The target is a DUF2917 domain-containing protein from Oxalobacteraceae, or possibly one domain of it: MKNIVAHDFLVLQPRQLISVSADVALTMQIDNGCVWVTIEGDNEDYWLFGGDTLALIAGRHVVIEADKVFSRIDFLPSLQLADRQCMPIPVASSDVEALADY

The starting antibody Fv, with each chain numbered sequentially, is: VH: EVQLVESGGGLVQPKGSLKLSCAASGFNFEKYDMNWVRQAPGKGLEWVARISRISGETVTYYADSVKDRFTISRDDSQSMLYLQMNNLKTEDTAMYYCVRSSEFYWGQGTSVTVSS VL: DIQMTQSPASLSASVGETVTITCRASGNINDQLAWFQQKQGKSPQLLVYNAQYLADGVPSRFSGSGSGTQYSLKINSLQPEDFGSYYCQHFYDYPYTFGGGTKLEIK

Predicted complex (target, then binder):
């Protein structure tokens, strides 16, 4: 199970499945693609598209599965990114892990 | 079963105000981003506003045509979405739909007519 | 803002024909596009997500295609239940604009 921290991202191939958890509350935001998400203790399956957000509770096991399309997911701090598309990214957030080769 | 039921539409004069409601049921309302979309009579669809939850904070987005006049809000404890519409114009005349972002569930709509 | 130009605005066709509806975006939307069907007097329903993938329960005679700024919805072998209005919408960047719509009528 992969531990996720603020400003991490995932890139999933079609039908790829990954299990994650975070030590702190985060917001998952789908940058592009389509994913299915299940959360420990929640009996809904969440089907999320680009632009959708989902709150993550600290310590919960989360399963993320890409649907039929390449998908990128960003993990945002619990403090606001209220106008992400219209605001410059703070200098600290420019340290978001970006592994181009995986 | 997912249900979205809009209410609060009606006839209102220009520069008037109206508050729309959307009652949600059958899903974990607090986990979903929600939208309002409108359709003028005989016309196409126009996205109006969206409300997201980011770690206990609400984030709102608006179409330019309604910015500073409309306010989207939600009450997660009651599973209600709202649209406060102020300074209404005749071009705001439309059917207003409540839309859940994920899986794109649409309500039946509530009609707003702005006429002098 | 990204504008969606949808064409044609209206289209007449017979049952059994194949039709194509197009949407052009004023900027790259990276396949973040959905197609909706709206039957008269009803709310819209999702047909296609992420440009090419069919929503659950949508017949395989529907197909989406395109990339970048150019996208199409194709309906093979039209059935009586396919007549109505069709809309594209992008969700790449706010505002999430719709195309102008295409009214598909029986000839």
């Amino acid at each position: 199970m992969k531990n996720i921290v603020a400003h991490d991202f995932l890139v999933l191939q079609p039908r790829q499945l990954i299990s994650v958890s975070a030590d702190v509350a985060l917001t998952m935001q789908i940058d592009n693609g389509c994913v299915w998400v299940t959360i420990e203790g929640d009996n809904e399956d969440y089907w999320l598209f680009g632009g959708d957000t989902l709150a993550l509770i600290a310590g919960r096991h989360v399963v993320i599965e890409a649907d039929k399309v390449f998908s990128r997911i960003d993990f945002l701090p619990s403090l606001q990114l209220a106008d992400r598309q219209c605001m410059p990214i703070p200098v600290a957030s420019s340290d978001v892990e970006a592994l181009a080769d995986y | 079963e997912v249900q979205l039921v809009e209410s609060g539409g009606g006839l209102v004069q220009p520069k008037g105000s109206l508050k729309l409601s959307c009652a949600a049921s059958g899903f974990n309302f607090e986990k979903y981003d929600m939208n309002w979309v409108r359709q003028a009579p005989g016309k196409g669809l126009e996205w109006v506003a969206r409300i997201s939850r980011i770690s206990g904070e609400t984030v709102t987005y608006y179409a330019d045509s309604v910015k500073d006049r409309f306010t989207i809000s939600r009450d997660d404890s009651q599973s209600m979405l709202y649209l406060q519409m102020n300074n209404l114009k005749t071009e705001d005349t439309a059917m207003y739909y409540c839309v859940r972002s994920s899986e794109f569930y649409w309500g039946q709509g509530t009609s707003v007519t702005v006429s002098s | 803002d990204i504008q969606m130009t949808q064409s044609p605005a209206s289209l007449s066709a017979s049952v059994g024909e194949t039709v194509t509806i197009t949407c052009r975006a004023s900027g790259n939307i990276n396949d973040q596009l959905a197609w909706f069907q709206q039957k008269q007097g009803k709310s819209p329903q999702l047909l296609v997500y992420n440009a090419q993938y069919l929503a659950d329960g949508v017949p395989s005679r529907f197909s989406g295609s395109g990339s970048g700024t150019q996208y199409s919805l194709k309906i093979n072998s039209l059935q009586p239940e396919d007549f109505g209005s069709y809309y594209c919408q992008h969700f790449y960047d706010y505002p999430y604009t719709f195309g102008g719509g295409t009214k598909l009528e029986i000839k």

All structures and effects on binding described here are predictions from the assessment of modelled interfaces, not measurements.

The first trial combines heavy-chain V59W in CDR-H2 with light-chain D93L in CDR-L3. Neither original residue makes steady contact with the target. The pair is predicted to be very harmful, and the parent sequence is kept. The variant cannot be placed reliably on the target, so its contacts are unknown. A bulky indole or the loss of a charge might disturb the loops, but lost contacts offer no explanation.

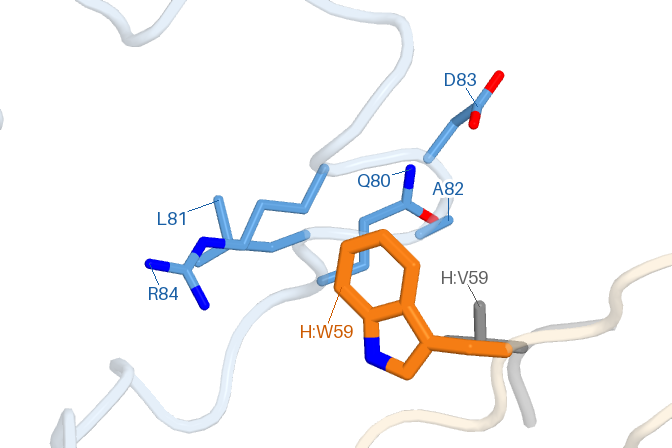
Heavy-chain V59W overlaid on the parent pose near target Q80, L81 and R84, with the old side chain gray, the new one orange and target residues blue. Throughout, dashed lines are the polar contacts of just the one model drawn; the text follows the consensus of the predictions, so the two can differ.

The second trial makes heavy-chain S102P and light-chain Y53W. S102, in CDR-H3, hydrogen-bonds to the backbone of target W47, while Y53, in CDR-L2, bonds to the backbone of target K68 and lies against K68 and V69. Predicted affinity falls, and both replacements are dropped. No dependable binding mode emerges. Proline cannot donate a hydrogen bond and constrains the loop, and tryptophan needs more room than tyrosine, so either could be responsible.

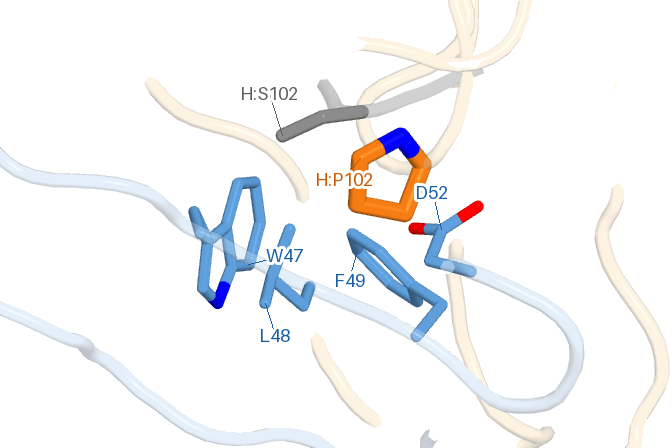
Heavy-chain S102P overlaid on the parent pose near target W47, F49 and D52.

The third trial alters neighbours in CDR-H1 with heavy-chain Y32K and D33N. Y32 hydrogen-bonds to target E44 and rests on Y46. D33 bonds to both the side chain and backbone of target T53, although it lies near the like charge of D52. These replacements are predicted to impair binding severely and are discarded. The modelled placement becomes uncertain. Any relief of charge repulsion is probably outweighed by losing the aromatic ring, altering the bonds to T53, or both.

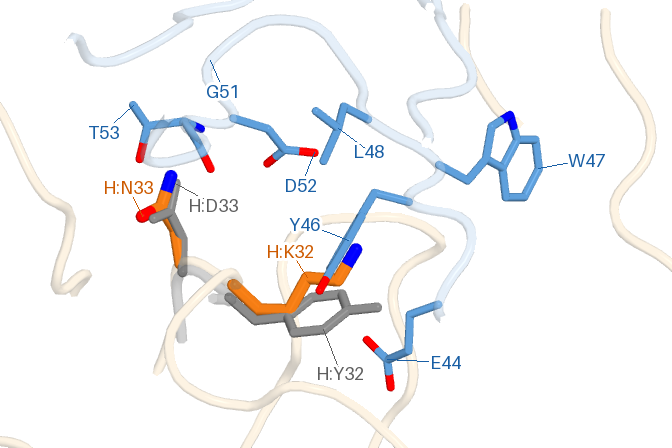
Heavy-chain Y32K and D33N overlaid on the parent pose near target E44, Y46, D52 and T53.

Heavy-chain R53L and V59Y, both in CDR-H2, make up the fourth trial. R53 hydrogen-bonds through its backbone to target T53, and V59 has no persistent partner. Predicted affinity falls sharply, leaving the parent sequence unchanged. The complex is too uncertain for contacts to be assigned. Both aromatic residues tried at position 59 accompany large losses, which may indicate limited space, although neither is tested alone.

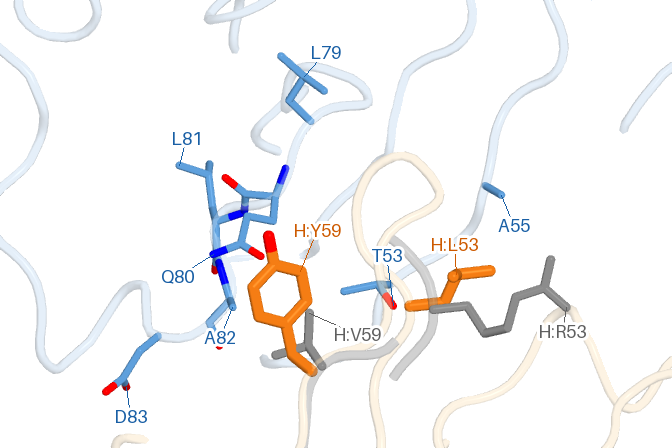
Heavy-chain R53L and V59Y overlaid on the parent pose near target T53, L79 and L81.

The fifth trial makes only heavy-chain S55A, at a CDR-H2 residue whose backbone hydrogen-bonds to target T27. The replacement is predicted to be harmless but brings no gain, so serine stays. Alanine merely grazes target T27, A55, S78 and Q80, and light-chain L46 loses its contact with target W47. The serine hydroxyl appears to be dispensable.

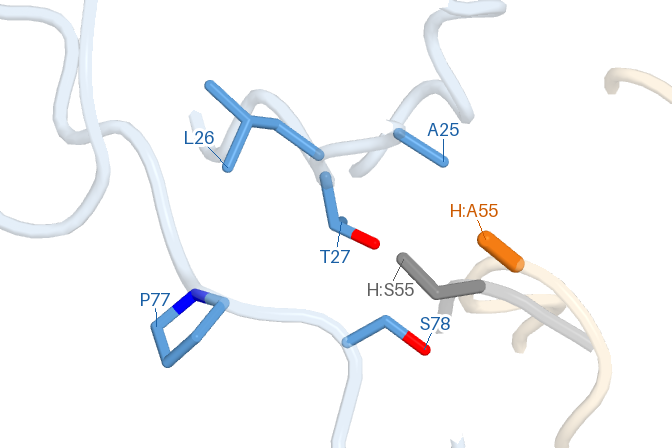
Heavy-chain S55A near target T27 and S78.

The sixth trial moves one residue back, to heavy-chain I54S. The isoleucine makes only glancing contact with target T27 and L81. Its replacement is predicted to be very harmful and is not retained. The variant finds no well-defined position on the target. Such light contacts hardly account for the size of the loss, but the branched hydrophobic side chain may help hold CDR-H2 in a shape that serine cannot support.

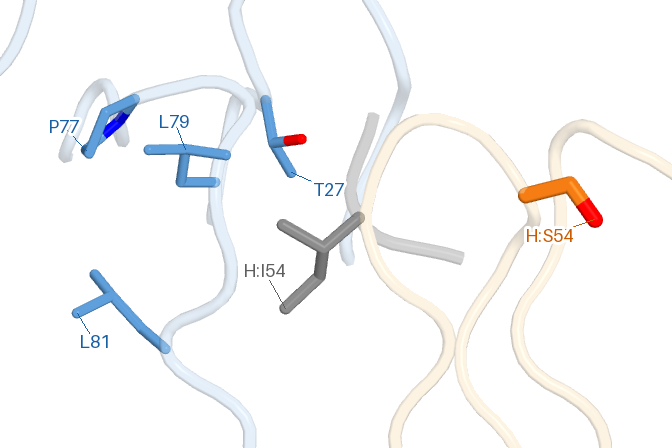
Heavy-chain I54S overlaid on the parent pose near target T27, L79 and L81.

The seventh trial introduces heavy-chain G56S, where the CDR-H2 glycine has no steady target contact. Predicted affinity rises substantially, and the variant becomes the parent sequence. The serine has no steady contact either. Instead, heavy-chain I54 settles against target L81, light-chain N30 hydrogen-bonds to the backbone of target C86, and the backbone of light-chain F91 bonds to target R84. The bond from heavy-chain R53 to target T53 is lost. The benefit seems indirect, perhaps because serine restricts a flexible loop and changes how both chains sit.

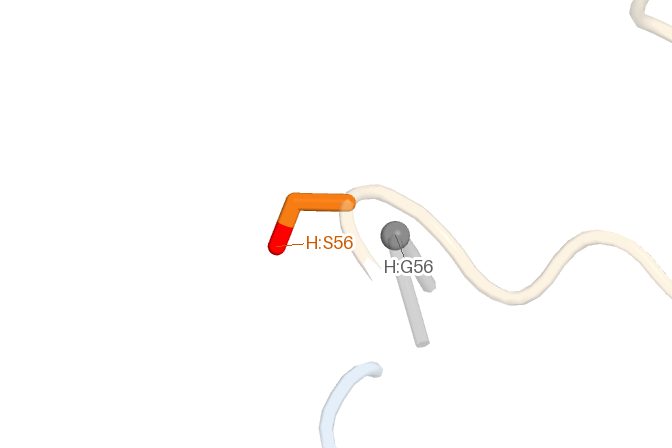
Heavy-chain G56S, with no target residue close enough to be drawn.

The eighth trial pairs heavy-chain R53S with light-chain F91Y. R53 now only brushes target T53, whereas F91, in CDR-L3, lies against target G50 and keeps its backbone bond to R84. The combination is predicted to impair binding and is set aside. S53 has no stable contact, and Y91 preserves the backbone bond but loses the contact with G50. The added hydroxyl may fit poorly against the target backbone, although the loss of arginine could also contribute.

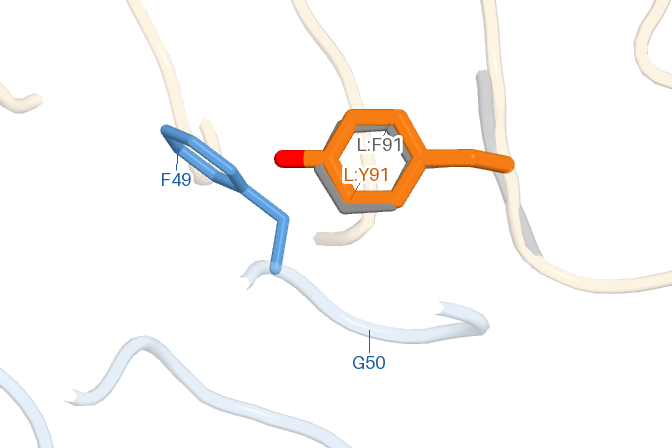
Light-chain F91Y near target F49 and G50.

In the ninth trial, heavy-chain E103R accompanies light-chain A55M. E103, in CDR-H3, rests against target W47, and A55, in CDR-L2, makes no lasting contact. Together they are predicted to be helpful, and both enter the parent sequence. Arginine maintains the contact with W47, and methionine now reaches the same ring. A longer nonpolar side chain plausibly covers the indole better, and the charge reversal may suit a target with nearby acidic residues, but the contributions cannot be separated.

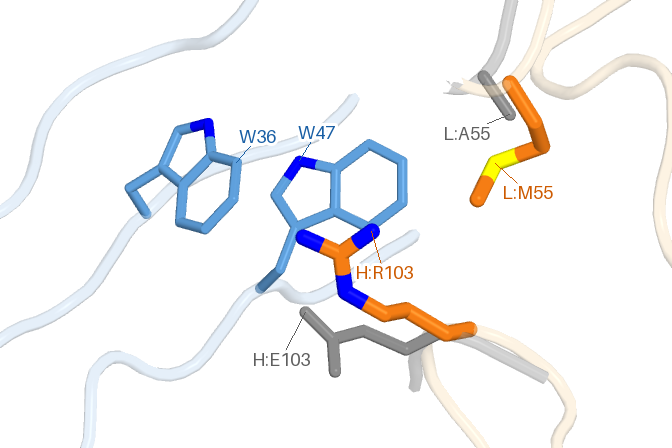
Heavy-chain E103R and light-chain A55M near target W36 and W47.

The tenth trial makes heavy-chain R50E and E57Y in CDR-H2. R50 forms a salt bridge with target D52 and a hydrogen bond to the backbone of G51, while E57 only skims target L79. Predicted affinity falls steeply, and neither replacement is kept. No trustworthy arrangement of the complex is obtained. Glutamate at position 50 would face D52 with a like charge, close to the already acidic heavy-chain D33. This is a likely cause, though the tyrosine is not assessed separately.

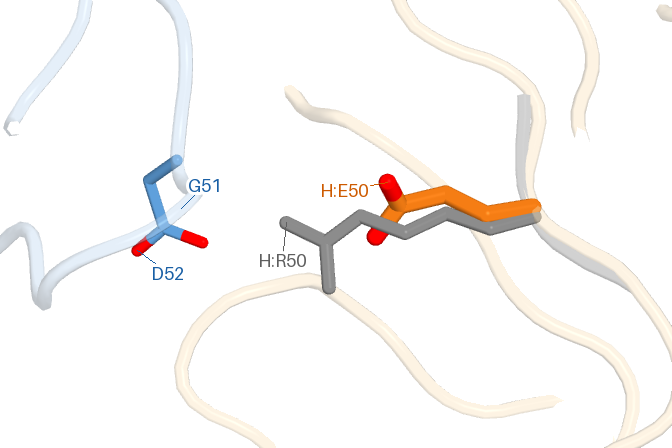
Heavy-chain R50E overlaid on the parent pose near target G51 and D52.

The eleventh trial combines heavy-chain K31L and R103V. K31, in CDR-H1, lies along target Y46 and L54 and hydrogen-bonds to the backbone of A55; R103 contacts target W47. The pair is predicted to impair binding greatly and is rejected. The binder shifts, with L31 keeping the nonpolar contacts but not the hydrogen bond, and V103 losing W47. Heavy-chain N28 also gives up interactions with target E44, and I54 leaves target L81. Hydrophobicity alone apparently cannot replace the reach and polar ends of these side chains.

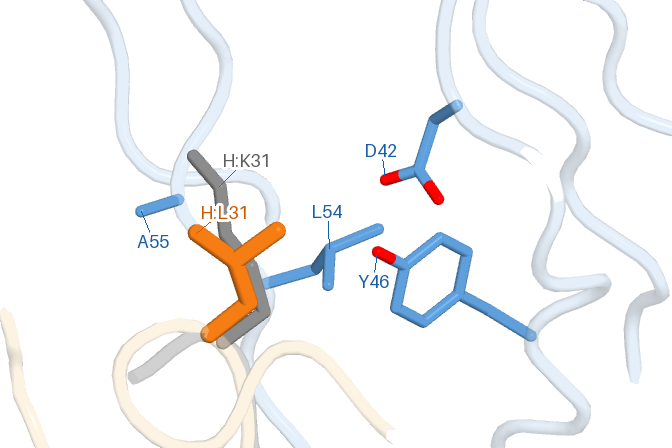
Heavy-chain K31L near target D42, Y46, L54 and A55, with the parent binder overlaid on the new pose.

The twelfth trial joins heavy-chain F104T to light-chain Y53F. F104, in CDR-H3, rests on target F49, and Y53 at this stage lies against target K68 and V69 without its earlier hydrogen bond. The replacements are predicted to improve binding, and both are carried forward. F53 retains the same contacts, suggesting that the ring is sufficient. T104 meets target W47 instead of F49, while heavy-chain S102 and R103 lose their interactions with W47. CDR-H3 seems to resettle around the smaller residue, but the contacts do not clearly explain the gain.

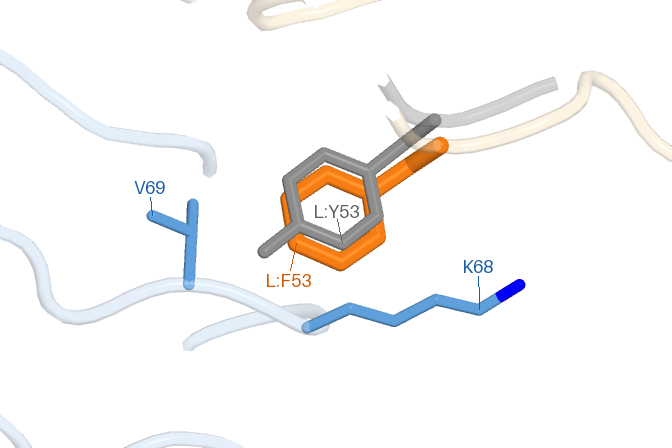
Light-chain Y53F beside target K68 and V69.

The thirteenth trial changes CDR-L1 through light-chain N30D and Q32K. N30 hydrogen-bonds to the backbone of target C86, and Q32 touches target N32 and bonds to R84. Predicted affinity falls markedly, so the parent sequence stands. D30 loses its partner, while K32 forms a salt bridge and a hydrogen bond with target D31. The binder shifts, gaining contacts with target T27, F49 and K68 but losing others with W47, Q80 and L81. The new charge pair seems poor compensation for the neutral amides and the position they support.

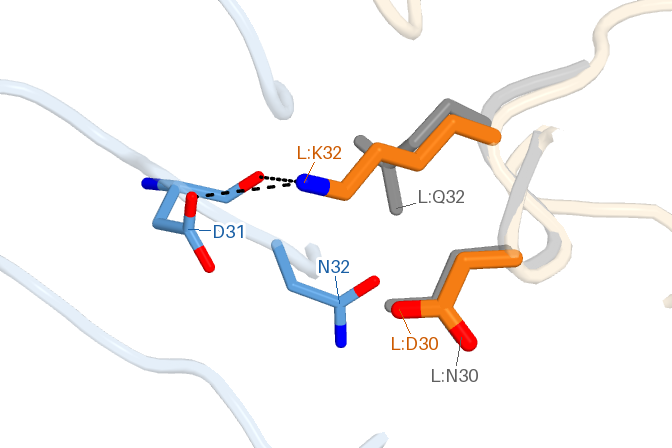
Light-chain N30D and Q32K near target D31 and N32, with the parent binder overlaid on the new pose.

The fourteenth trial makes light-chain L54F, at a CDR-L2 residue in marginal contact with target K68. This is predicted to be harmless, with no real benefit, and leucine is retained. Phenylalanine is equally peripheral, so the extra bulk probably finds no target surface to cover.

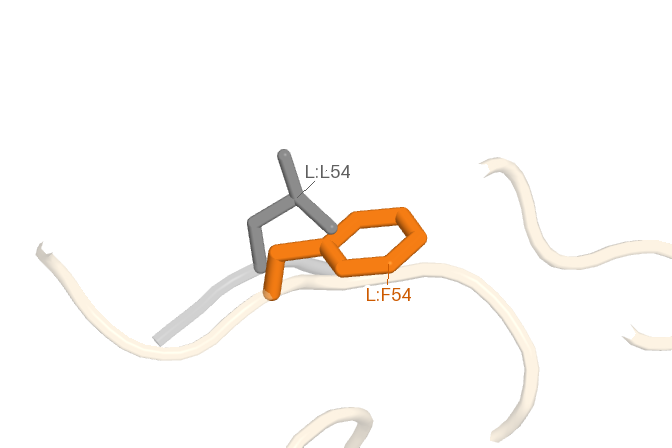
Light-chain L54F, with no target residue close enough to be drawn.

The fifteenth trial makes light-chain F53V alone, replacing the ring that spans target K68 and V69. Predicted affinity falls, and phenylalanine stays. Valine keeps the contact with K68 but loses V69, which light-chain N50 now touches instead. A small branched side chain appears unable to cover this patch as a six-membered aromatic ring does.

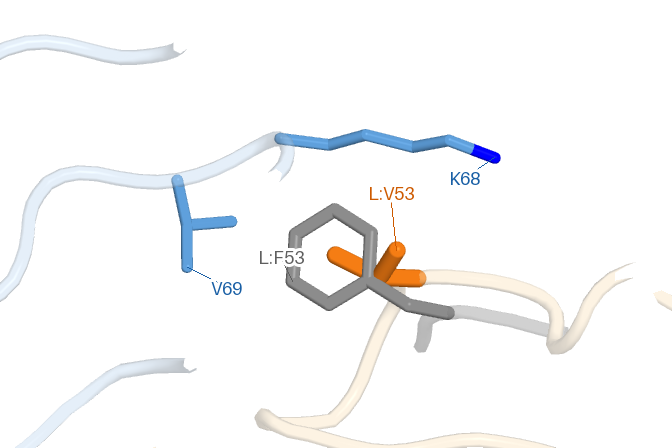
Light-chain F53V beside target K68 and V69.

The sixteenth trial couples heavy-chain N28S with light-chain Y49R. N28, in CDR-H1, hydrogen-bonds to target D42, E44 and Y46. Y49, a framework residue, nestles among target C34, W47, F49 and D67 and bonds to D67. The combination is predicted to be very harmful and is not adopted. S28 bonds only to E44, and R49 forms a salt bridge with D67 but loses C34 and approaches the positive K68. Heavy-chain K31 trades its bond to target A55 for a salt bridge with D42, and I54 loses target L79 and Q80. The added charge pairs probably cannot offset the poorer fit.

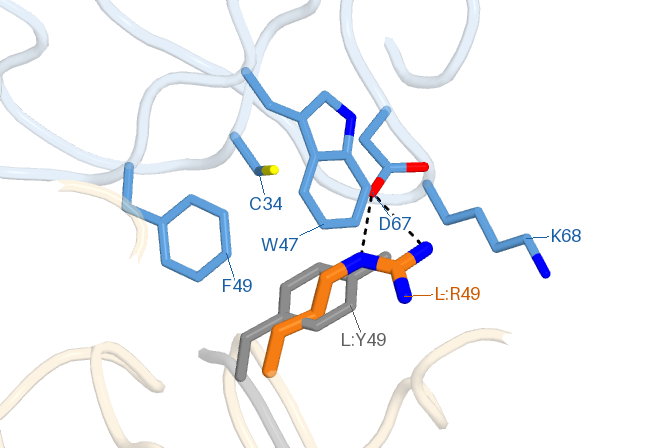
Light-chain Y49R among target C34, W47, F49, D67 and K68.

The seventeenth trial brings together heavy-chain D33K and light-chain F53L. D33 touches and hydrogen-bonds to target T53 beside D52, and F53 covers target K68 and V69. The pair is predicted to impair binding strongly, and the parent sequence is kept. The variant's position on the target is unresolved. Lysine might seem suited to D52, but it cannot accept hydrogen bonds as aspartate does and could repel heavy-chain R50. Removing the ring from light-chain position 53 may add to the loss.

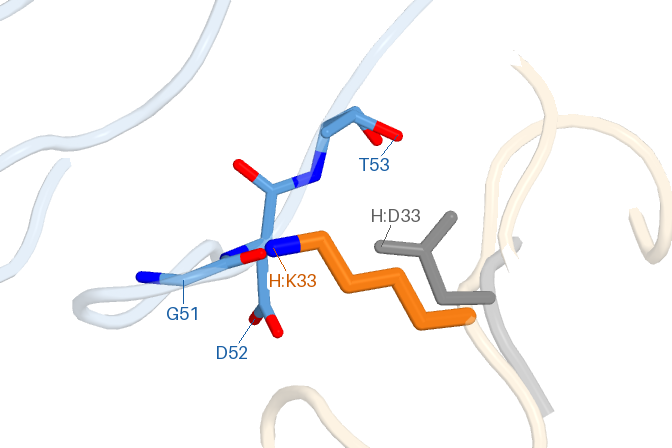
Heavy-chain D33K overlaid on the parent pose near target G51, D52 and T53.

The eighteenth trial makes heavy-chain D33Y and S55R. D33 is bonded to target T53 as before, and S55 now rests against target S78. Predicted affinity falls a long way, and both replacements are discarded. The model yields no credible complex, possibly because either large side chain crowds the interface. Asparagine, lysine and tyrosine at position 33 all accompany large losses, suggesting that aspartate suits this site despite the neighbouring charge, although each comes with another replacement.

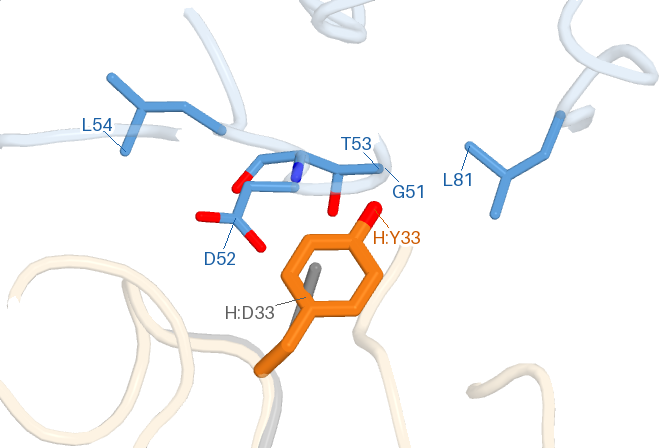
Heavy-chain D33Y overlaid on the parent pose near target D52, T53 and L54.

The best design overall comes from the twelfth trial and carries heavy-chain G56S, E103R and F104T with light-chain Y53F and A55M. Its interface is modelled with confidence, and its predicted affinity is far above that of the starting design.

Its sequence is: VH: EVQLVESGGGLVQPKGSLKLSCAASGFNFEKYDMNWVRQAPGKGLEWVARISRISSETVTYYADSVKDRFTISRDDSQSMLYLQMNNLKTEDTAMYYCVRSSRTYWGQGTSVTVSS VL: DIQMTQSPASLSASVGETVTITCRASGNINDQLAWFQQKQGKSPQLLVYNAQFLMDGVPSRFSGSGSGTQYSLKINSLQPEDFGSYYCQHFYDYPYTFGGGTKLEIK

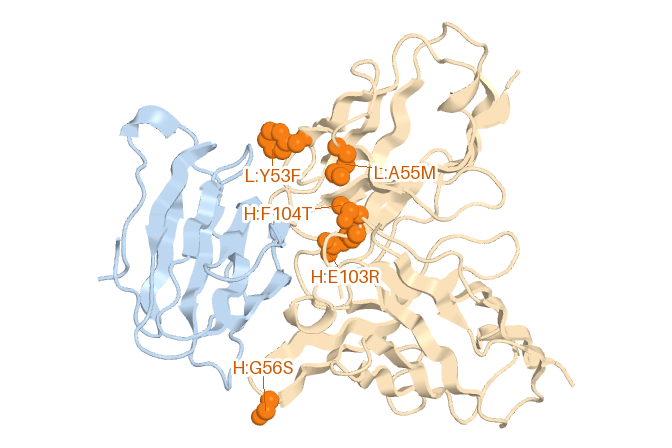
The final complex, with the target pale blue, the binder pale orange and side chains that differ from the start shown as orange spheres.

Against this target, the predictions favor a heavy chain that meets the stretch from D42 to A55 with well-placed polar groups. Heavy-chain N28 and Y32 supply hydrogen bonds around target E44, R100 forms a salt bridge with it, and K31 combines nonpolar contact with a backbone bond. The short acidic D33 engages target T53, and the positive R50 pairs with D52. In CDR-H2, the clearest preferences are hydrophobic I54, which lies against target T27 and S78 to L81, and serine rather than glycine at position 56.

From the light chain, the predictions favor aromatic Y49 among target C34, W47, F49 and D67, and a phenyl ring at position 53 over K68 and V69. Light-chain M55 and heavy-chain T104 cover target W47, though each is tested only in a pair. The neutral amides of light-chain N30 and Q32 bond to target C86 and R84, and F91 lies against G50. The predictions argue against shrinking heavy-chain I54 or light-chain F53 and, less directly, against bulky residues at heavy-chain positions 33 and 59, an acid facing target D52, and salt bridges gained at the expense of existing packing and hydrogen bonds.